Biochemist: The target is a two-component system response regulator from Sphingomonas oleivorans: MVIAIVDDDKAVLDAMSSFIRSLGYRVRTFQSGKAFLDHEGIGEIACLFTDIQMPGLSGFELHDIVRLNRPAIPVVLMTALADASVRARALSSGARCFLEKPIAGREIMNCLSGIFDA

The starting binder is a nanobody: QVQLVESGGGLVQAGGSLRLSCAASGRTSNILVVGWFRQAPGKEREIVGAILIDSGKAYYADSVRGRVTISRDYAQNTVYLQMNSLKPEDTAVYYCAAVDLDEDSGPGYAGRWDYWGQGTQVTVSS

Predicted starting complex, target first:
Amino acid sequence: MVIAIVDDDKAVLDAMSSFIRSLGYRVRTFQSGKAFLDHEGIGEIACLFTDIQMPGLSGFELHDIVRLNRPAIPVVLMTALADASVRARALSSGARCFLEKPIAGREIMNCLSGIFDA
Amino acid sequence: QVQLVESGGGLVQAGGSLRLSCAASGRTSNILVVGWFRQAPGKEREIVGAILIDSGKAYYADSVRGRVTISRDYAQNTVYLQMNSLKPEDTAVYYCAAVDLDEDSGPGYAGRWDYWGQGTQVTVSS
């Protein structure tokens, strides 16, 4: 199974990809929503982690576009800034998980377990 | 600042075709994506499809897949939605929207498409 991670912060990508690989998943990382959308292997992605606040495409806009081809794709939203309005939109967006940075490894494991081990 | 104007809507019989246009004006050089949305009476607005401006790669909702094509004309700063085999269920106001590189996605703006057109009515009669 391939997990995609989209975040403009390379340190976040490196840390999360290393941890998620240690759980036995394959990982693809992208520094922007546009880079993800340009990728030819979108159909192979089993779950998408995306930051909400990014230059260019936000995580919400990316989610809108990805669901066109993959309406049931599990999406996990991440943010450093989770005010009440962002949290409400994340919960109503259909995302499978909403994670606030800094994200603990246990939170990632619980989210993926809920998606794949259900 | 960017302004978007839809045109090409109207009344058409089921099975017919219609071409919608989304003309962009202003500072259009940083537009990354144009999306087409629709809102049927009593329903929430839904995305119909999107096109990446630089590559021309297009995405389509299952409800319209195989019946629509999104294309762009760089010279005229216009994006098109060609709709074929129209059904009464396609009746809606159609909107185009754009995402711009220069619009920061800071806390107050997360998840909003940056620019929206006024909408154009499409009515499909049975």

How does it sit?

Structural biologist: Every structure and outcome here is computed, with no laboratory measurement. Numbering is sequential along each chain. Binder V33, L52, Y59 and W113 cover a hydrophobic patch formed by target L37, L57, I65 and L68. Binder D54 makes a salt bridge with target K34, and the CDR3 loop reaches target M54, E61 and R89.

Biochemist: In CDR3, S105 hydrogen-bonds to target M54's backbone, and A110 contacts target Q53, F60 and R89. Is S105→A/A110→R expected to increase affinity?

Structural biologist: No change is expected, so the starting design remains the current lead. Alanine rests against target Q53 and M54, while arginine only grazes its neighbours. The serine's hydrogen bond seems dispensable here.

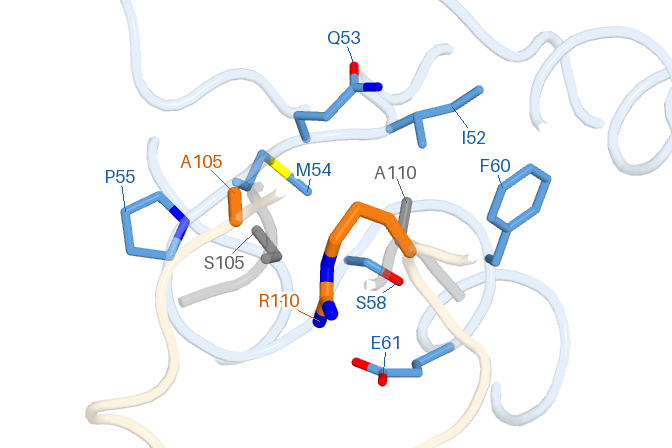
S105→A/A110→R near target Q53, M54 and F60, with old side chains gray, new ones orange and target residues blue. Dashes in these pictures mark polar contacts in a single prediction; the text follows the consensus of the predictions, so the two can differ.

Biochemist: CDR2's Y59 bonds to target L37's backbone and lies against target L37, I65, L68 and N69. CDR3's G106 grazes target Q53. Y59→I/G106→S: gain, loss, or wash?

Structural biologist: A predicted loss. Isoleucine keeps only target L68 and N69, and serine finds no steady partner. Tyrosine's reach and hydroxyl are probably missed.

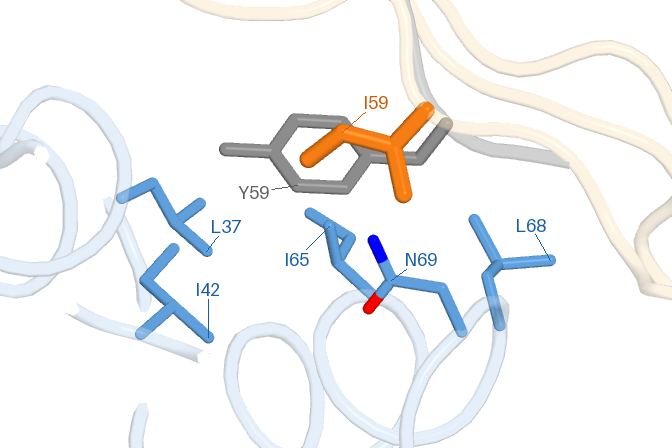
Y59→I near target L37, I65 and L68.

Biochemist: CDR2's A50 lightly touches target I65 and L68, and CDR3's R112 brushes target E61 and R89. Would A50→I/R112→L lose grip?

Structural biologist: Yes, its predicted grip loosens sharply, with no reliable placement. Isoleucine may crowd the patch, or the loop may need arginine.

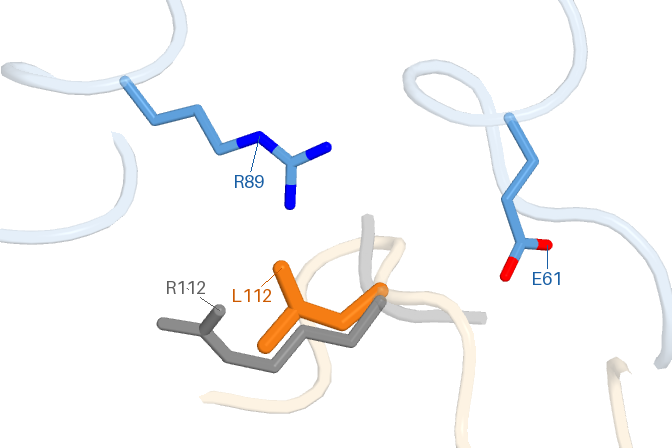
R112→L near target E61 and R89.

Biochemist: What does Y59→R/S105→N do to affinity? It replaces side chains bonded to the backbone of target L37 and M54.

Structural biologist: It lowers predicted affinity greatly, leaving the pose uncertain. Charged arginine plausibly suits the hydrophobic patch less than an aromatic ring does.

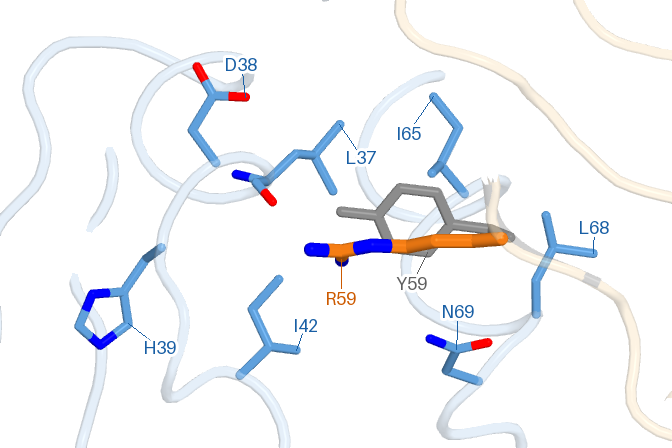
Y59→R laid onto the earlier pose, near target L37, I65 and L68.

Biochemist: CDR1's L32 rests on target G56, while binder R112 skims target E61 and R89. Would L32→T/R112→L beat the current lead?

Structural biologist: Probably not; it is predicted to fall far short, without a settled pose. Both designs containing R112→L fare badly, which casts suspicion on it, though neither isolates it.

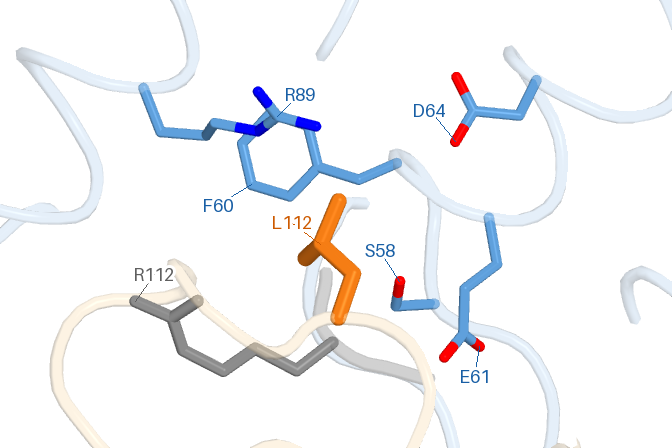
R112→L near target F60, E61 and R89.

Biochemist: In CDR3, L101 grazes target G56 and E103 has no steady contact. Is L101→E/E103→S expected to increase affinity?

Structural biologist: Yes, an increase is expected, and this becomes the current lead. Binder E101 still only grazes target G56, but S103 hydrogen-bonds to that glycine's backbone through both its own backbone and its hydroxyl. That may anchor the loop.

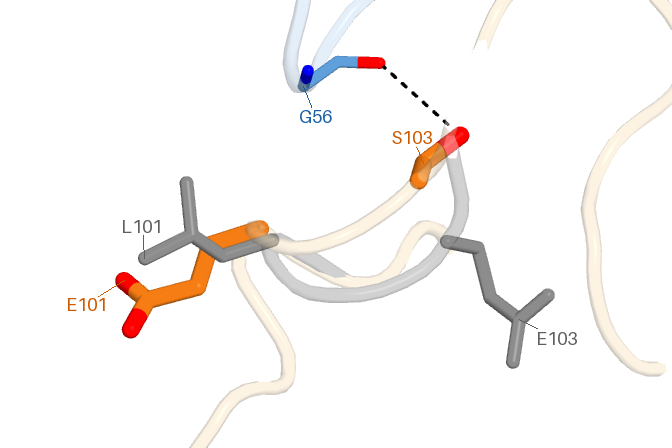
L101→E/E103→S near target G56.

Biochemist: CDR2's L52 and Y59 both press against target L37. Gain, loss, or wash for L52→K/Y59→S?

Structural biologist: A large predicted loss, with no dependable pose. A charge and a small polar group probably cover the hydrophobic patch poorly.

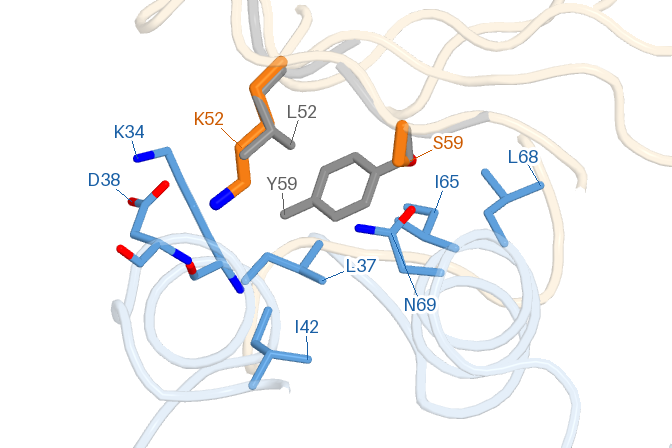
L52→K/Y59→S laid onto the earlier pose, near target L37, D38 and I65.

Biochemist: Binder L52 touches target L37, while S105 now lacks a steady contact. Would L52→Y/S105→A lose grip?

Structural biologist: Yes, the modelled grip loosens greatly, and placement is uncertain. Since S105→A was tolerated in another pairing, I suspect tyrosine is too bulky here.

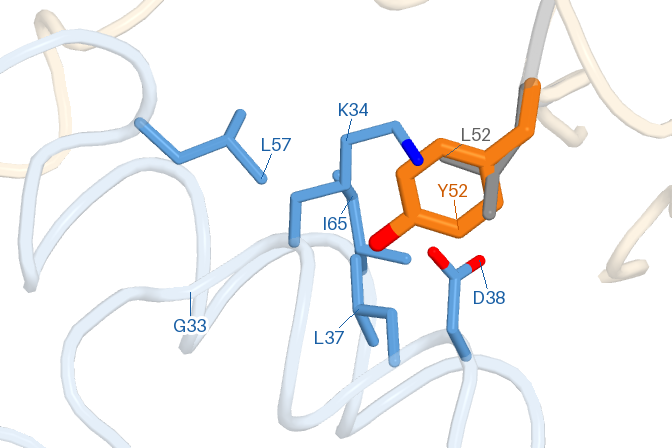
L52→Y laid onto the earlier pose, near target K34, L37 and D38.

Biochemist: Binder A50 brushes target I65 and L68, and G106 brushes target Q53. What does A50→R/G106→P do?

Structural biologist: It lowers computed affinity sharply, and no convincing pose emerges. Arginine could crowd the patch, or proline could distort CDR3.

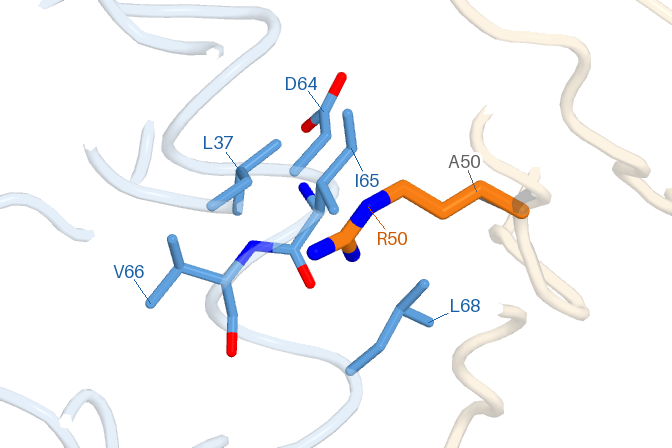
A50→R laid onto the earlier pose, near target D64, I65 and L68.

Biochemist: Binder S103 bonds to target G56, and S105 has no steady partner. Would S103→R/S105→N beat the current lead?

Structural biologist: Most likely, yes, by prediction, so both substitutions carry forward. Arginine bonds to target G56's backbone and forms a salt bridge with target E61. Asparagine bonds to target M54's backbone and nestles against it and P55. Elsewhere, binder S55 bonds to target D38, and binder D62 pairs with target R70, so the benefit may be spread widely.

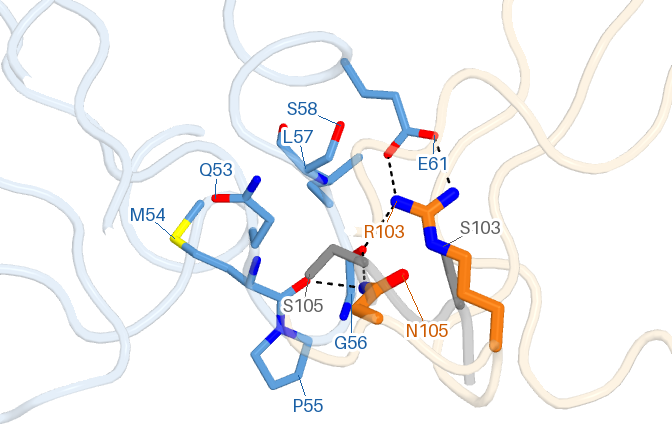
S103→R/S105→N near target M54, P55, G56 and E61.

Biochemist: Binder R103 holds target G56 and E61. Binder R112 now bonds through its backbone to target E61 and lies against target R89. Is R103→S/R112→K expected to increase affinity?

Structural biologist: No; a decrease is expected. Serine keeps target G56 but loses the salt bridge, and lysine merely brushes target E61. Weakening both links to that glutamate may be the cost.

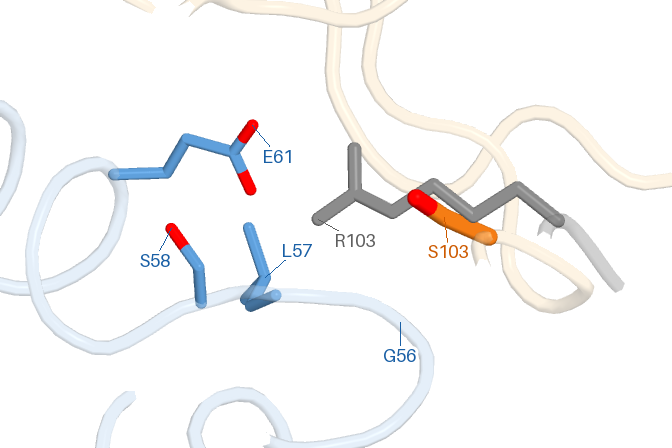
R103→S near target G56 and E61.

Biochemist: CDR2's S55 bonds to target D38, and Y59 to target L37. Gain, loss, or wash for S55→N/Y59→K?

Structural biologist: A large computed loss. Asparagine preserves its bond, and lysine still meets target I65 and L68, but binder positions 57 and 59 both lose their bonds to target L37. That points toward the missing tyrosine.

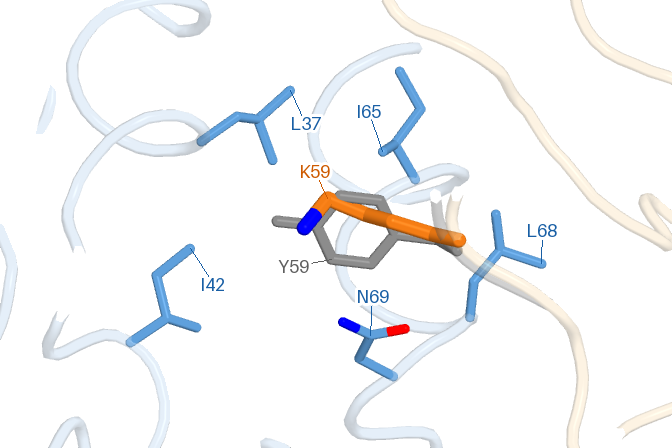
Y59→K near target L37, I65 and L68.

Biochemist: Binder S55 bonds to target D38, while A110 touches target F60 and bonds through its backbone to target R89. Would S55→I/A110→G lose grip?

Structural biologist: Yes, it is predicted to loosen. Isoleucine cannot make serine's hydrogen bond, and glycine keeps the backbone bond but has no methyl to offer target F60. Either could matter.

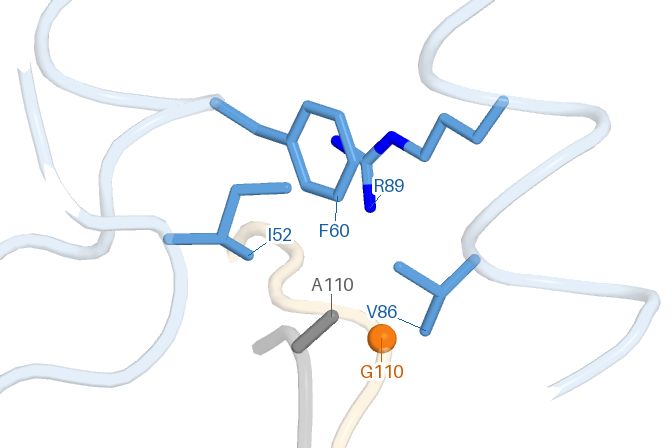
A110→G near target F60 and R89.

Biochemist: Binder R103 pairs with target E61, while CDR3's D114 puts a like charge beside that glutamate. What does R103→S/D114→R do to affinity?

Structural biologist: It raises predicted affinity, giving a new current lead. Serine only grazes target G56, and arginine only grazes target E61. Because R103→S also appeared in a weaker design, relief of charge repulsion at position 114 is the likelier explanation.

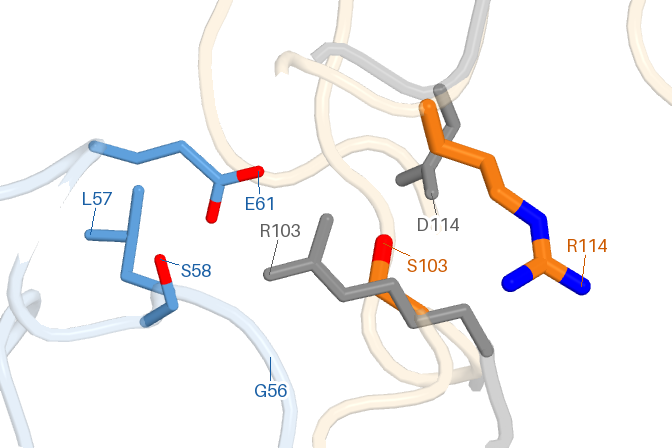
R103→S/D114→R near target G56 and E61.

Biochemist: Binder A110 meets target F60 and R89. CDR3's W113 lies against target E61 and I65 and hydrogen-bonds to target E61 and D64. Would A110→Y/W113→R beat the current lead?

Structural biologist: Probably not; the prediction puts it far behind. Tyrosine meets target V86 instead, and R113 holds nothing steadily. Losing tryptophan's combination of packing and hydrogen bonding probably unseats the loop.

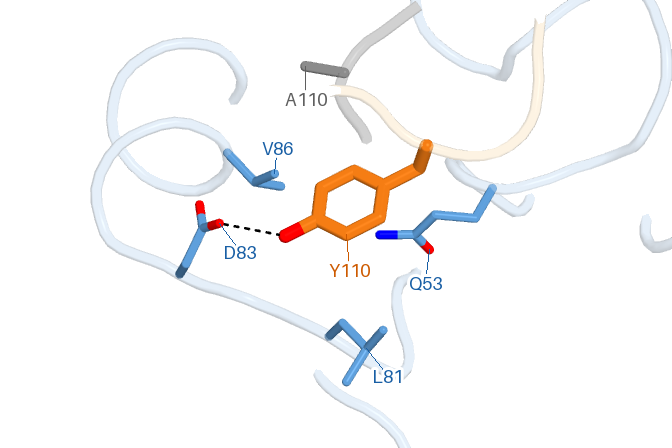
A110→Y near target L81, D83 and V86, with the old binder laid onto the new pose.

Biochemist: Binder Y59 spans target L37, I65 and L68, and G106 skims target Q53. Is Y59→H/G106→N expected to increase affinity?

Structural biologist: No; a large decrease is expected. Histidine keeps target I65 and L68 and bonds to N69, but loses L37. Asparagine has no steady contact. The smaller ring may be unable to span the patch.

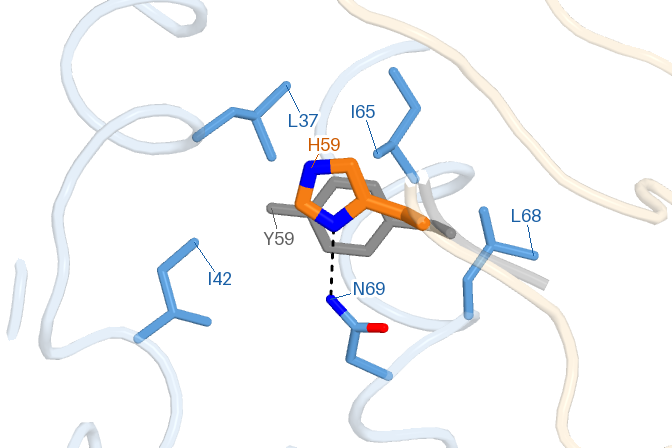
Y59→H near target L37, I65, L68 and N69.

Biochemist: Binder N105 contacts target Q53 and M54, and the backbone of CDR3's G111 bonds to target R89. Gain, loss, or wash for N105→D/G111→L?

Structural biologist: A large predicted loss. Aspartate loses those contacts, and leucine just brushes target R89. Aspartate's side chain cannot donate a hydrogen bond, and leucine may disturb a turn that needs glycine.

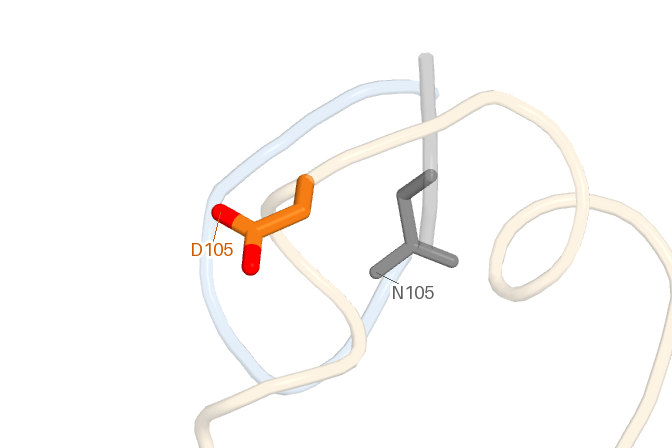
N105→D, with the old binder laid onto the new pose and no target residue close enough to draw.

Biochemist: Binder N105 bonds to target M54, and A110 sits against target F60. Would N105→S/A110→N lose grip?

Structural biologist: No, its predicted grip stays about the same, and the current lead stands. Serine bonds to target M54, and N110 keeps the backbone bond to target R89. Packing against target F60 appears optional.

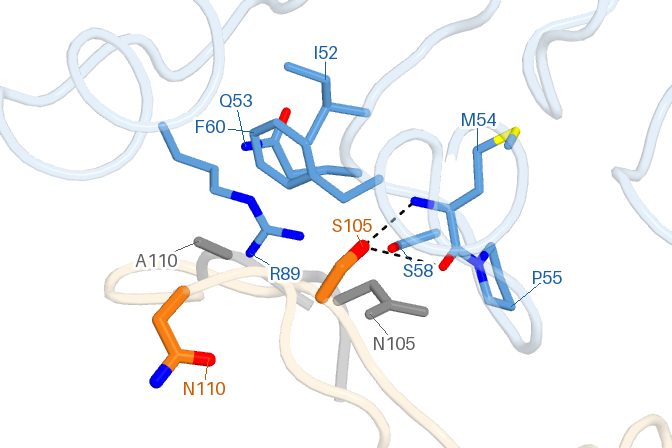
N105→S/A110→N near target M54, F60 and R89.

Biochemist: Which design is best overall?

Structural biologist: The one carrying L101→E/E103→S/S105→N/D114→R, predicted to bind far better than the start, with a confidently modelled interface: QVQLVESGGGLVQAGGSLRLSCAASGRTSNILVVGWFRQAPGKEREIVGAILIDSGKAYYADSVRGRVTISRDYAQNTVYLQMNSLKPEDTAVYYCAAVDEDSDNGPGYAGRWRYWGQGTQVTVSS

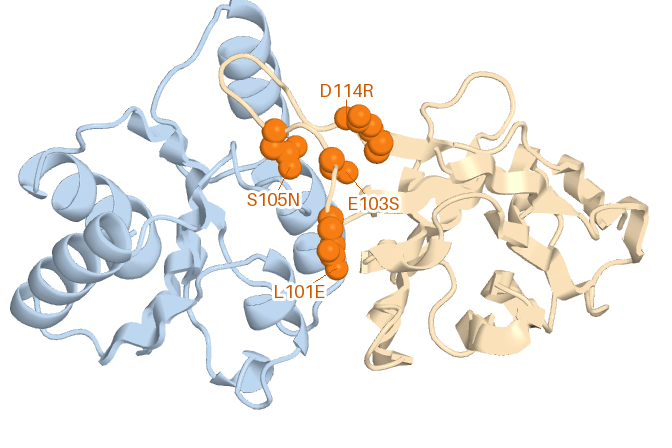
The final complex, with the target pale blue, the binder pale orange and side chains that differ from the start as orange spheres.

Biochemist: What does this target want from a binder?

Structural biologist: The predictions favor hydrophobic cover over target L37, L57, I65 and L68, supplied by binder V33, I47, L52, Y59 and W113. The two aromatics also provide hydrogen bonds. Around them, polar side chains suit the rim: binder D54 for target K34, S55 for target D38, D62 for target R70, and asparagine or serine at 105 for target M54. Near target E61, the favored designs replace acids with serine or arginine at binder position 103 and arginine at 114.

Substitutions came in pairs, so individual blame remains an inference. Still, the predictions favor keeping binder A50 small and retaining G106, G111 and R112. They argue against charge or extra bulk at binder L52, and against replacing Y59 or W113.